# Side-chain substitutions in a minibinder against a putative zinc-finger protein

The target is a putative zinc-finger domain-containing protein from Betaproteobacteria, possibly a single domain of it.

Target sequence: MGKCKHITRLLSDALDRSLTTGEWVAIRLHLPTCSGCRNYRKQIRLLRVAAHSVSGIAAPGTVNSDD

Starting binder sequence: SSSEIAKMAKELAKAILEYLKKGDVKGAAKKIKEAMKKAEESGELEEFLEEFEEAREELVEAAKNDPKLKKNYDDLIDIILNN

Folding the sequences together gives this model.
């Protein structure tokens, strides 16, 4: 598996689990050198924000009342 | 403390650069492991990672400007990912 594919998988995994210290260091070393992975992180962050907005309106039990 | 963590992050970034300039990629990986373990034991890992992101800018720029250094930088990332 190529490095970019591995890093983008880790960025997606971070939505569902805690990454290890080594995984976070690898991400922080890789992102400055890869615009594709930075763009992917941006897309993941936008999706996370949208999910929180929907959760604050629709989902029971979890509330982002400030948004 | 946050100033102590920032100093540790800056020292790590400089050490990585020196090791990669020598071609000692495994030495650089060992230094990263040691710093991560220290930050984990002190309960300051998140702060360390944030400070490292700033401190590593010189390292990243050097790697972008030197093809041999860039190869060593990429090899370092692969070692970290496989451990």
């Amino acid at each position: 598996m190529g490095k970019c594919k591995h890093i983008t998988r880790l960025l997606s995994d971070a939505l569902d689990r805690s990454l290890t210290t080594g995984e976070w260091v690898a991400i922080r070393l890789h992102l400055p050198t890869c615009s594709g992975c930075r763009n992917y992180r941006k897309q993941i962050r936008l999706l996370r924000v949208a999910a929180h907005s929907v959760s604050g309106i629709a989902a029971p039990g979890t509330v982002n009342s400030d948004d | 403390s946050s100033s102590e963590i920032a100093k540790m992050a800056k020292e790590l970034a400089k050490a990585i650069l020196e090791y990669l300039k020598k071609g000692d990629v495994k030495g650089a990986a060992k230094k990263i492991k040691e710093a991560m373990k220290k930050a984990e034991e002190s309960g300051e890992l998140e702060e360390f990672l944030e400070e490292f992101e700033e401190a590593r800018e010189e390292l990243v720029e050097a790697a972008k400007n030197d093809p041999k250094l860039k190869k060593n930088y990429d090899d370092l990332i692969d070692i970290i990912l496989n451990n």

All structures and effects on binding described here are computed, and none has been tested experimentally.

## 1. D74Q

Asp74, in binder helix 4, rests against target Lys3. Where D74Q is made, the binder's predicted affinity slips. The variant cannot be placed reliably on the target, so its contacts are unknown. Glutamine is longer and neutral, and the loss of negative charge beside the lysine may be responsible. The starting design remains the incumbent.

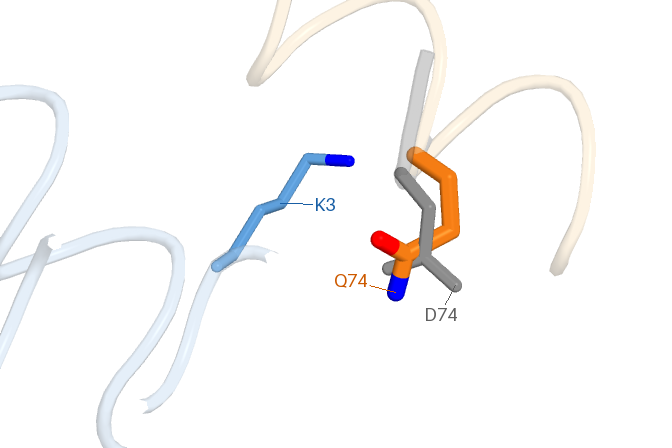
Close-up of D74Q and target Lys3, with the old side chain in gray, the new one in orange and the target residue in blue. Throughout, dashed lines are the polar contacts of just the one model drawn; the text counts only contacts that most of the models share.

## 2. A6S

Ala6 lies in binder helix 1 and has no consistent contact with the target. Introducing A6S leaves the predicted affinity essentially unchanged. The serine also stays clear of the target, which probably explains why its added hydroxyl matters little. The substitution is not kept.

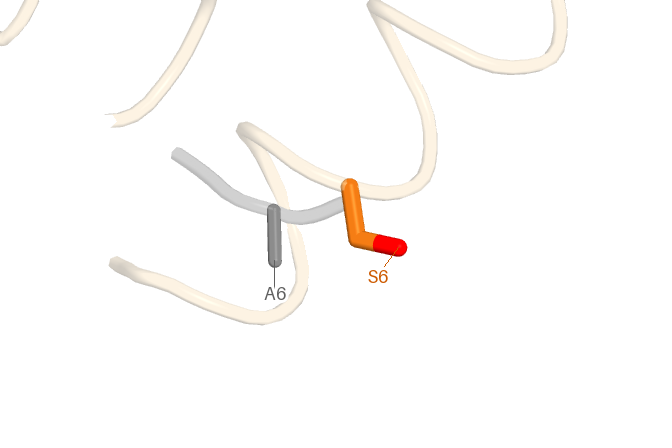
Close-up of A6S, with no target residue near enough to be drawn.

## 3. E53Q and D78G

Glu53, in binder helix 3, forms a salt bridge with target Arg28, and Asp78, in helix 4, forms another with target Lys3. Owing to E53Q and D78G together, the complex is predicted to weaken. No dependable binding geometry emerges. Both ion pairs become impossible, and glycine may also loosen helix 4, but these effects cannot be separated. Neither substitution is kept.

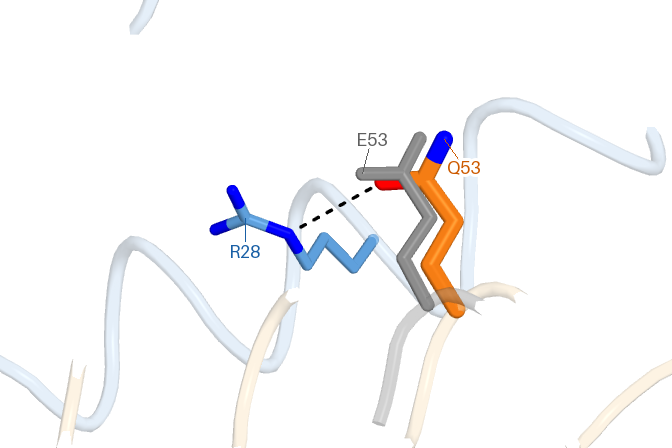
Close-up of E53Q with target Arg28.

## 4. K64L and I80L

Lys64, in binder helix 3, hydrogen-bonds to the backbone of target Pro32 and contacts Thr33, while Ile80, in helix 4, meets target Gly22. The variant carrying K64L and I80L is predicted to be a tighter binder than the incumbent.

Leu64 only grazes Thr33, but Leu80 covers Gly22, Val25 and Ala26. Binder Leu76 now reaches target Leu29, and binder Glu53 lies along Arg28 and adds a salt bridge with Arg41. Binder Glu40 loses its hydrogen bond to Thr21. Broader nonpolar packing and the extra ion pair plausibly outweigh the lost hydrogen bonds, though neither substitution can be credited alone. This variant becomes the incumbent.

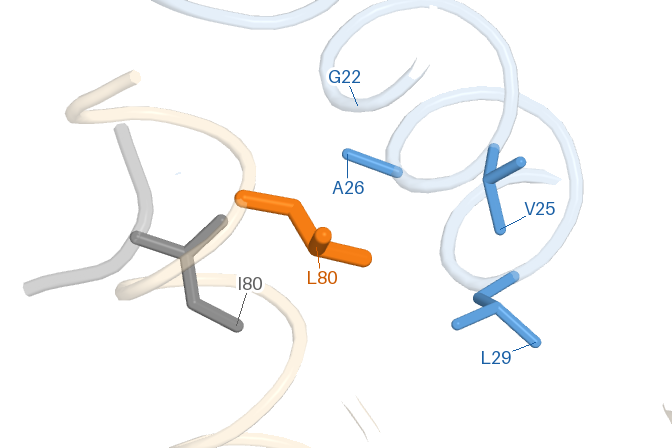
Close-up of I80L with target Gly22, Val25, Ala26 and Leu29.

## 5. M36S and L80Y

Met36, in binder helix 2, sits against target Thr21 and Val25, and binder Leu80 covers Gly22, Val25 and Ala26. Where M36S and L80Y are made, the modelled affinity drops. Tyr80 keeps the leucine's partners, whereas Ser36 hardly reaches its own. The salt bridge from binder Glu53 to Arg41 disappears, and a backbone hydrogen bond links binder Asp74 with Lys3. Lost methionine packing is a plausible cause, although the tyrosine may contribute. Both substitutions are discarded.

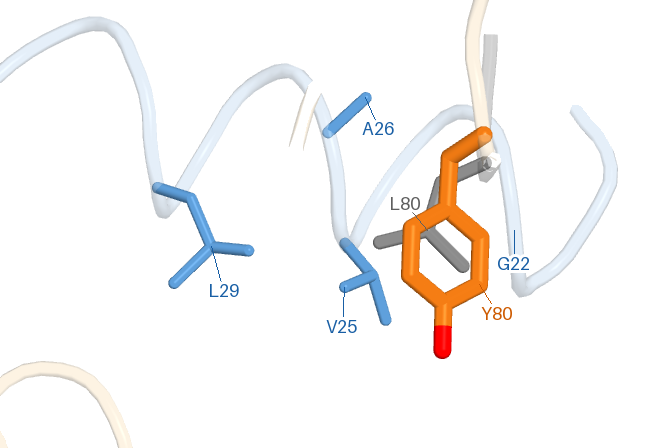
Close-up of L80Y with target Gly22, Val25, Ala26 and Leu29.

## 6. R56F and I77F

Arg56, in binder helix 3, hydrogen-bonds to the backbone of target Arg28 and leans on Pro32. Ile77, in helix 4, fits among target Lys3, Leu29 and His30. Introducing R56F and I77F decreases the predicted affinity. The position of this variant on the target is uncertain. One or both rigid rings may be too bulky for this central part of the interface, and the incumbent stands.

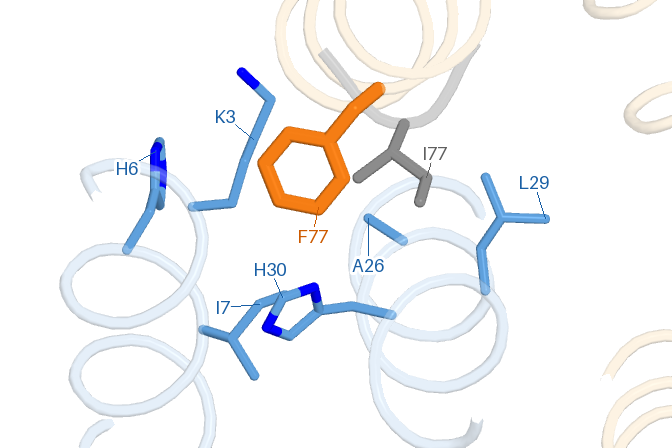
Close-up of I77F with target Lys3, His6, Ile7, Ala26, Leu29 and His30.

## 7. L80F

Binder Leu80 lies over target Gly22, Val25 and Ala26. With L80F, the complex is expected to hold about as well as before. Phe80 touches the same residues. A backbone hydrogen bond appears between binder Asp74 and Lys3, while binder Leu49 parts from Trp24. This patch of small target side chains seems to accept a ring without rewarding it, which casts some suspicion on M36S in variant 5. Leucine is retained.

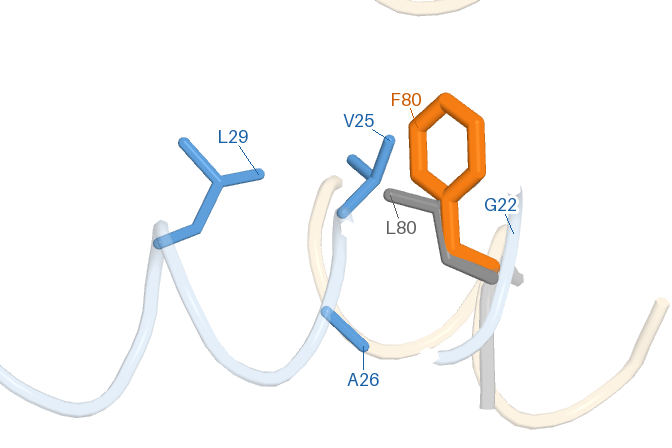
Close-up of L80F with target Gly22, Val25, Ala26 and Leu29.

## 8. E53G

Binder Glu53 lies along target Arg28 and forms salt bridges with both Arg28 and Arg41. When E53G is evaluated, the variant is predicted to bind about as tightly as the incumbent. Gly53 has no lasting target contact, but backbone hydrogen bonds appear between binder Leu49 and Arg28 and between binder Asp74 and Lys3. These may compensate, or the salt bridges may contribute little once the cost of shedding water is paid. Glutamate stays.

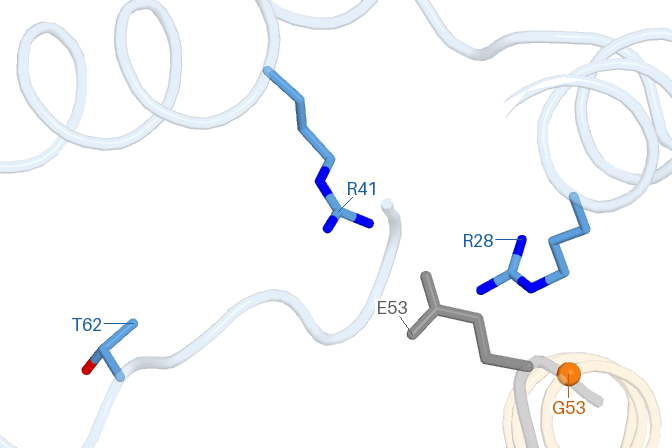
Close-up of E53G with target Arg28, Arg41 and Thr62.

## 9. L81F

Leu81, in binder helix 4, nestles against target His6, Ile7 and Ala26. Where L81F is made, predicted affinity falls. The modelled arrangement is too uncertain for contacts to be assigned. Unlike neighboring position 80, this site may be too enclosed for an aromatic ring. The incumbent is unchanged.

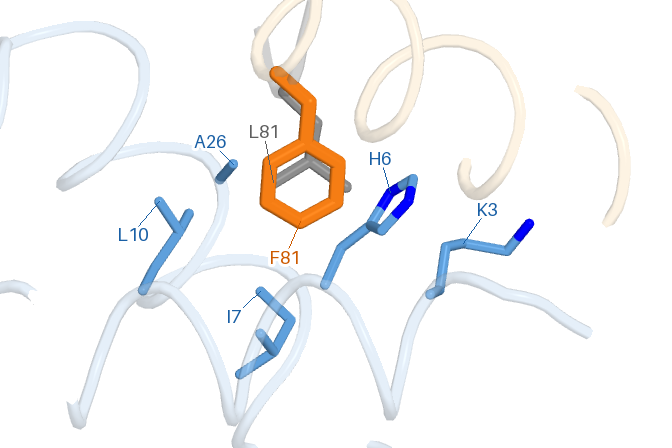
Close-up of L81F with target Lys3, His6, Ile7, Leu10 and Ala26.

## 10. R56M

Binder Arg56 contacts target Pro32 and hydrogen-bonds to the backbone of Arg28. Introducing R56M increases the binder's computed affinity for the target.

Met56 settles against Leu29. Binder Glu53 gains contacts with Leu31 and Pro32, and binder Glu57 also meets Pro32. Meanwhile, binder Leu49 leaves Trp24 and Leu80 leaves Gly22 and Ala26. A flexible, uncharged chain probably suits the nonpolar surface of Leu29, and removes a positive charge from the vicinity of Arg28. R56M is carried into the new incumbent.

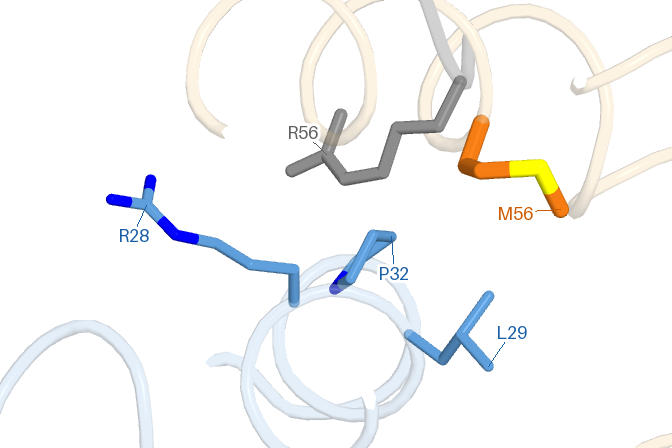
Close-up of R56M with target Arg28, Leu29 and Pro32.

## 11. E50D and L59V

Both positions lie in binder helix 3, where Glu50 just brushes target Arg28 and Leu59 has no persistent target contact. Owing to E50D and L59V together, the modelled complex weakens sharply.

Asp50 forms a salt bridge with Arg28, and Val59 remains off the interface. Binder Glu53 loses its contacts with Leu31 and Pro32, as does Glu57 with Pro32. Helix 3 may sit differently against the target, but the contacts do not reveal which substitution is responsible. The pair is rejected.

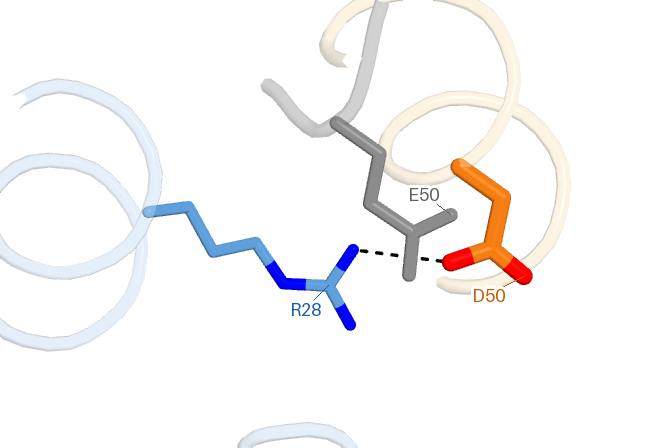
Close-up of E50D with target Arg28.

## 12. E50D and L80I

In the incumbent, binder Glu50 makes only glancing contact with target Arg28, and Leu80 meets only Val25. The variant combining E50D with L80I, which restores the starting isoleucine, is predicted to bind more tightly.

Asp50 again pairs with Arg28, and Ile80 spans Gly22, Val25 and Ala26. Elsewhere in the binder, Ile32 shifts from Val25 to Leu29, Met56 shifts from Leu29 to Pro32, Met36 leaves Thr21, and Leu49 gains a backbone hydrogen bond with Arg28. The ion pair and the wider coverage could both help. Since E50D is shared with variant 11, that loss probably involves L59V. Both E50D and L80I enter the incumbent.

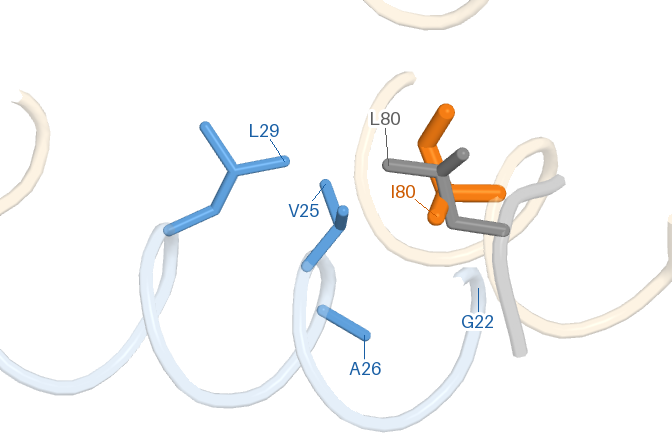
Close-up of L80I with target Gly22, Val25, Ala26 and Leu29.

## 13. E53D

Binder Glu53 now contacts target Arg28, Leu31 and Pro32, with salt bridges to Arg28 and Arg41. Where E53D is made, predicted affinity falls steeply.

Asp53, shorter by one methylene, retains only its packing and salt bridge with Arg28. The Ile32 contact with target Leu29 and the Glu57 salt bridge with target Arg38 also vanish. Binder Met56 returns from Pro32 to Leu29, Met36 regains Thr21, and Lys70 meets Thr33. Because glycine is tolerated here in an earlier incumbent, lost reach is probably only part of the explanation. A carboxylate held close to the backbone may itself be unfavorable. Glutamate is retained.

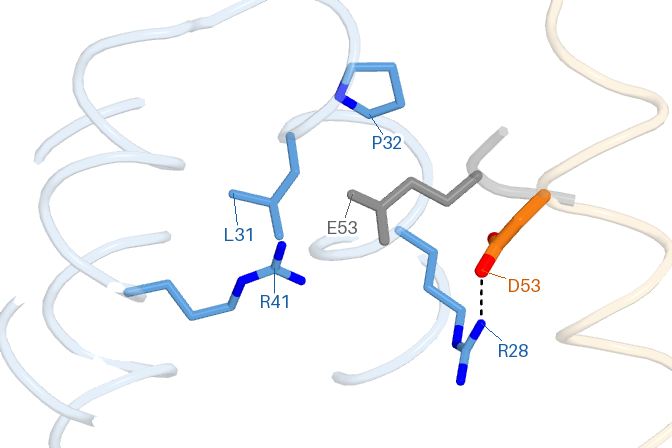
Close-up of E53D with target Arg28, Leu31, Pro32 and Arg41.

## 14. L59P and V60A

In binder helix 3, Leu59 stays away from the target, while Val60 rests on target Pro32 and Thr33. Introducing L59P and V60A increases the predicted affinity.

Pro59 makes no regular target contact, and Ala60 keeps both of the valine's partners. Binder Leu45 gains contact with Thr21 and Leu49 with Val25, while Met56 moves from Pro32 to Leu29 and Glu57 loses its salt bridge with Arg38. Alanine may allow a closer approach, and proline, which often bends helices, may reposition helix 3. Their contributions are unresolved, and both pass into the new incumbent.

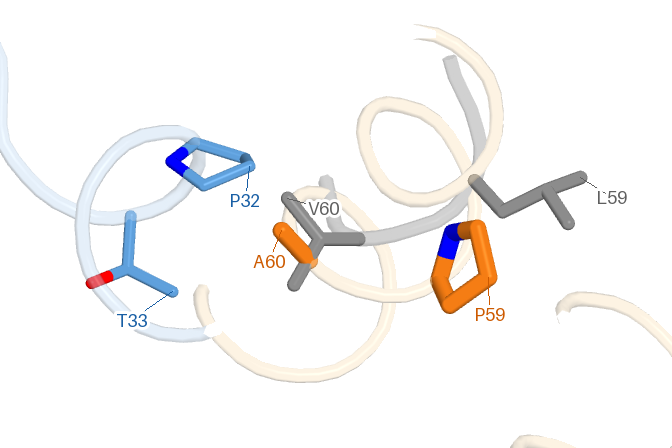
Close-up of V60A and L59P with target Pro32 and Thr33.

## 15. A60T

Binder Ala60 faces target Pro32 and Thr33. Owing to A60T, the complex is expected to weaken. Thr60 touches the same residues, but binder Ile32 loses contact with target Leu29. Threonine is branched like the earlier valine, so the result suggests that a small side chain fits best here. Alanine stays.

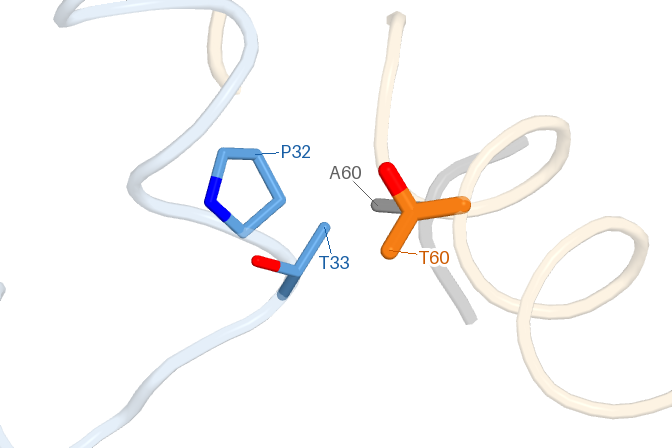
Close-up of A60T with target Pro32 and Thr33.

## 16. E40K and E53D

Glu40, in binder helix 2, again contacts and hydrogen-bonds to target Thr21. Binder Glu53 touches Arg28, Leu31 and Pro32, and pairs with Arg28 and Arg41. The variant with E40K and E53D is predicted to be a far looser binder than the incumbent.

Lys40 scarcely reaches Thr21, and Asp53 again engages only Arg28. E53D alone gives a large loss in variant 13 and could account for this one, leaving the effect of E40K unknown. Neither is kept.

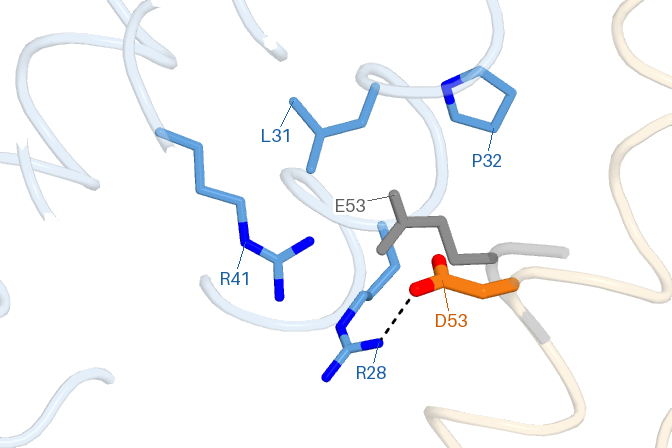
Close-up of E53D with target Arg28, Leu31, Pro32 and Arg41.

## Final design and what the target favors

Variant 14 is the best design overall, with a confidently modelled interface and far stronger predicted binding than the start. It carries E50D, R56M, L59P, V60A and K64L.

Final binder sequence: SSSEIAKMAKELAKAILEYLKKGDVKGAAKKIKEAMKKAEESGELEEFLDEFEEAMEEPAEAALNDPKLKKNYDDLIDIILNN

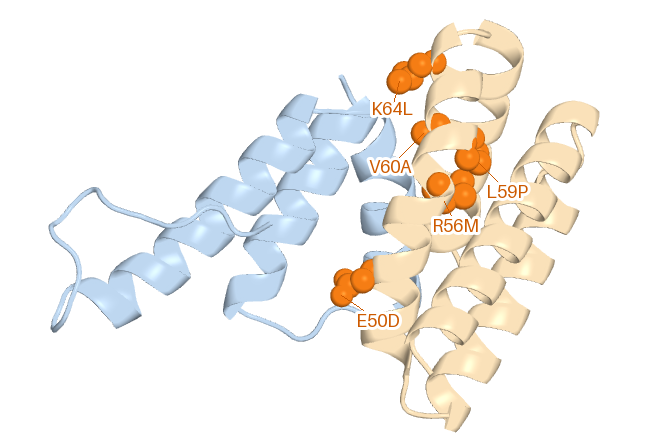
The whole final complex, with the target in pale blue, the binder in pale orange and side chains that differ from the start as orange spheres.

The predictions favor a largely nonpolar surface around target Leu29, supplied by binder Ile32, Phe52, Met56, Tyr73, Leu76 and Ile77, with Tyr73 also hydrogen-bonding to the Leu29 backbone. Flexible methionine is preferred to arginine at position 56. Binder Met36, Leu49, Ile80 and Leu81 extend the packing across target Thr21, Val25 and Ala26. Position 80 accepts several hydrophobic side chains, whereas position 81 prefers leucine to phenylalanine. Opposite target Pro32 and Thr33, small Ala60 is favored, in a design that also carries Pro59 and Leu64.

Acidic binder residues border this core, with Asp74 and Asp78 at target Lys3, Asp50 at Arg28, and Glu53 reaching both Arg28 and Arg41. The predictions argue most strongly against shortening Glu53 to aspartate, and also against D74Q, L81F and A60T. Valine at position 59, serine at 36, glycine at 78 and phenylalanine at 56 or 77 warrant caution, although each is evaluated only alongside another substitution.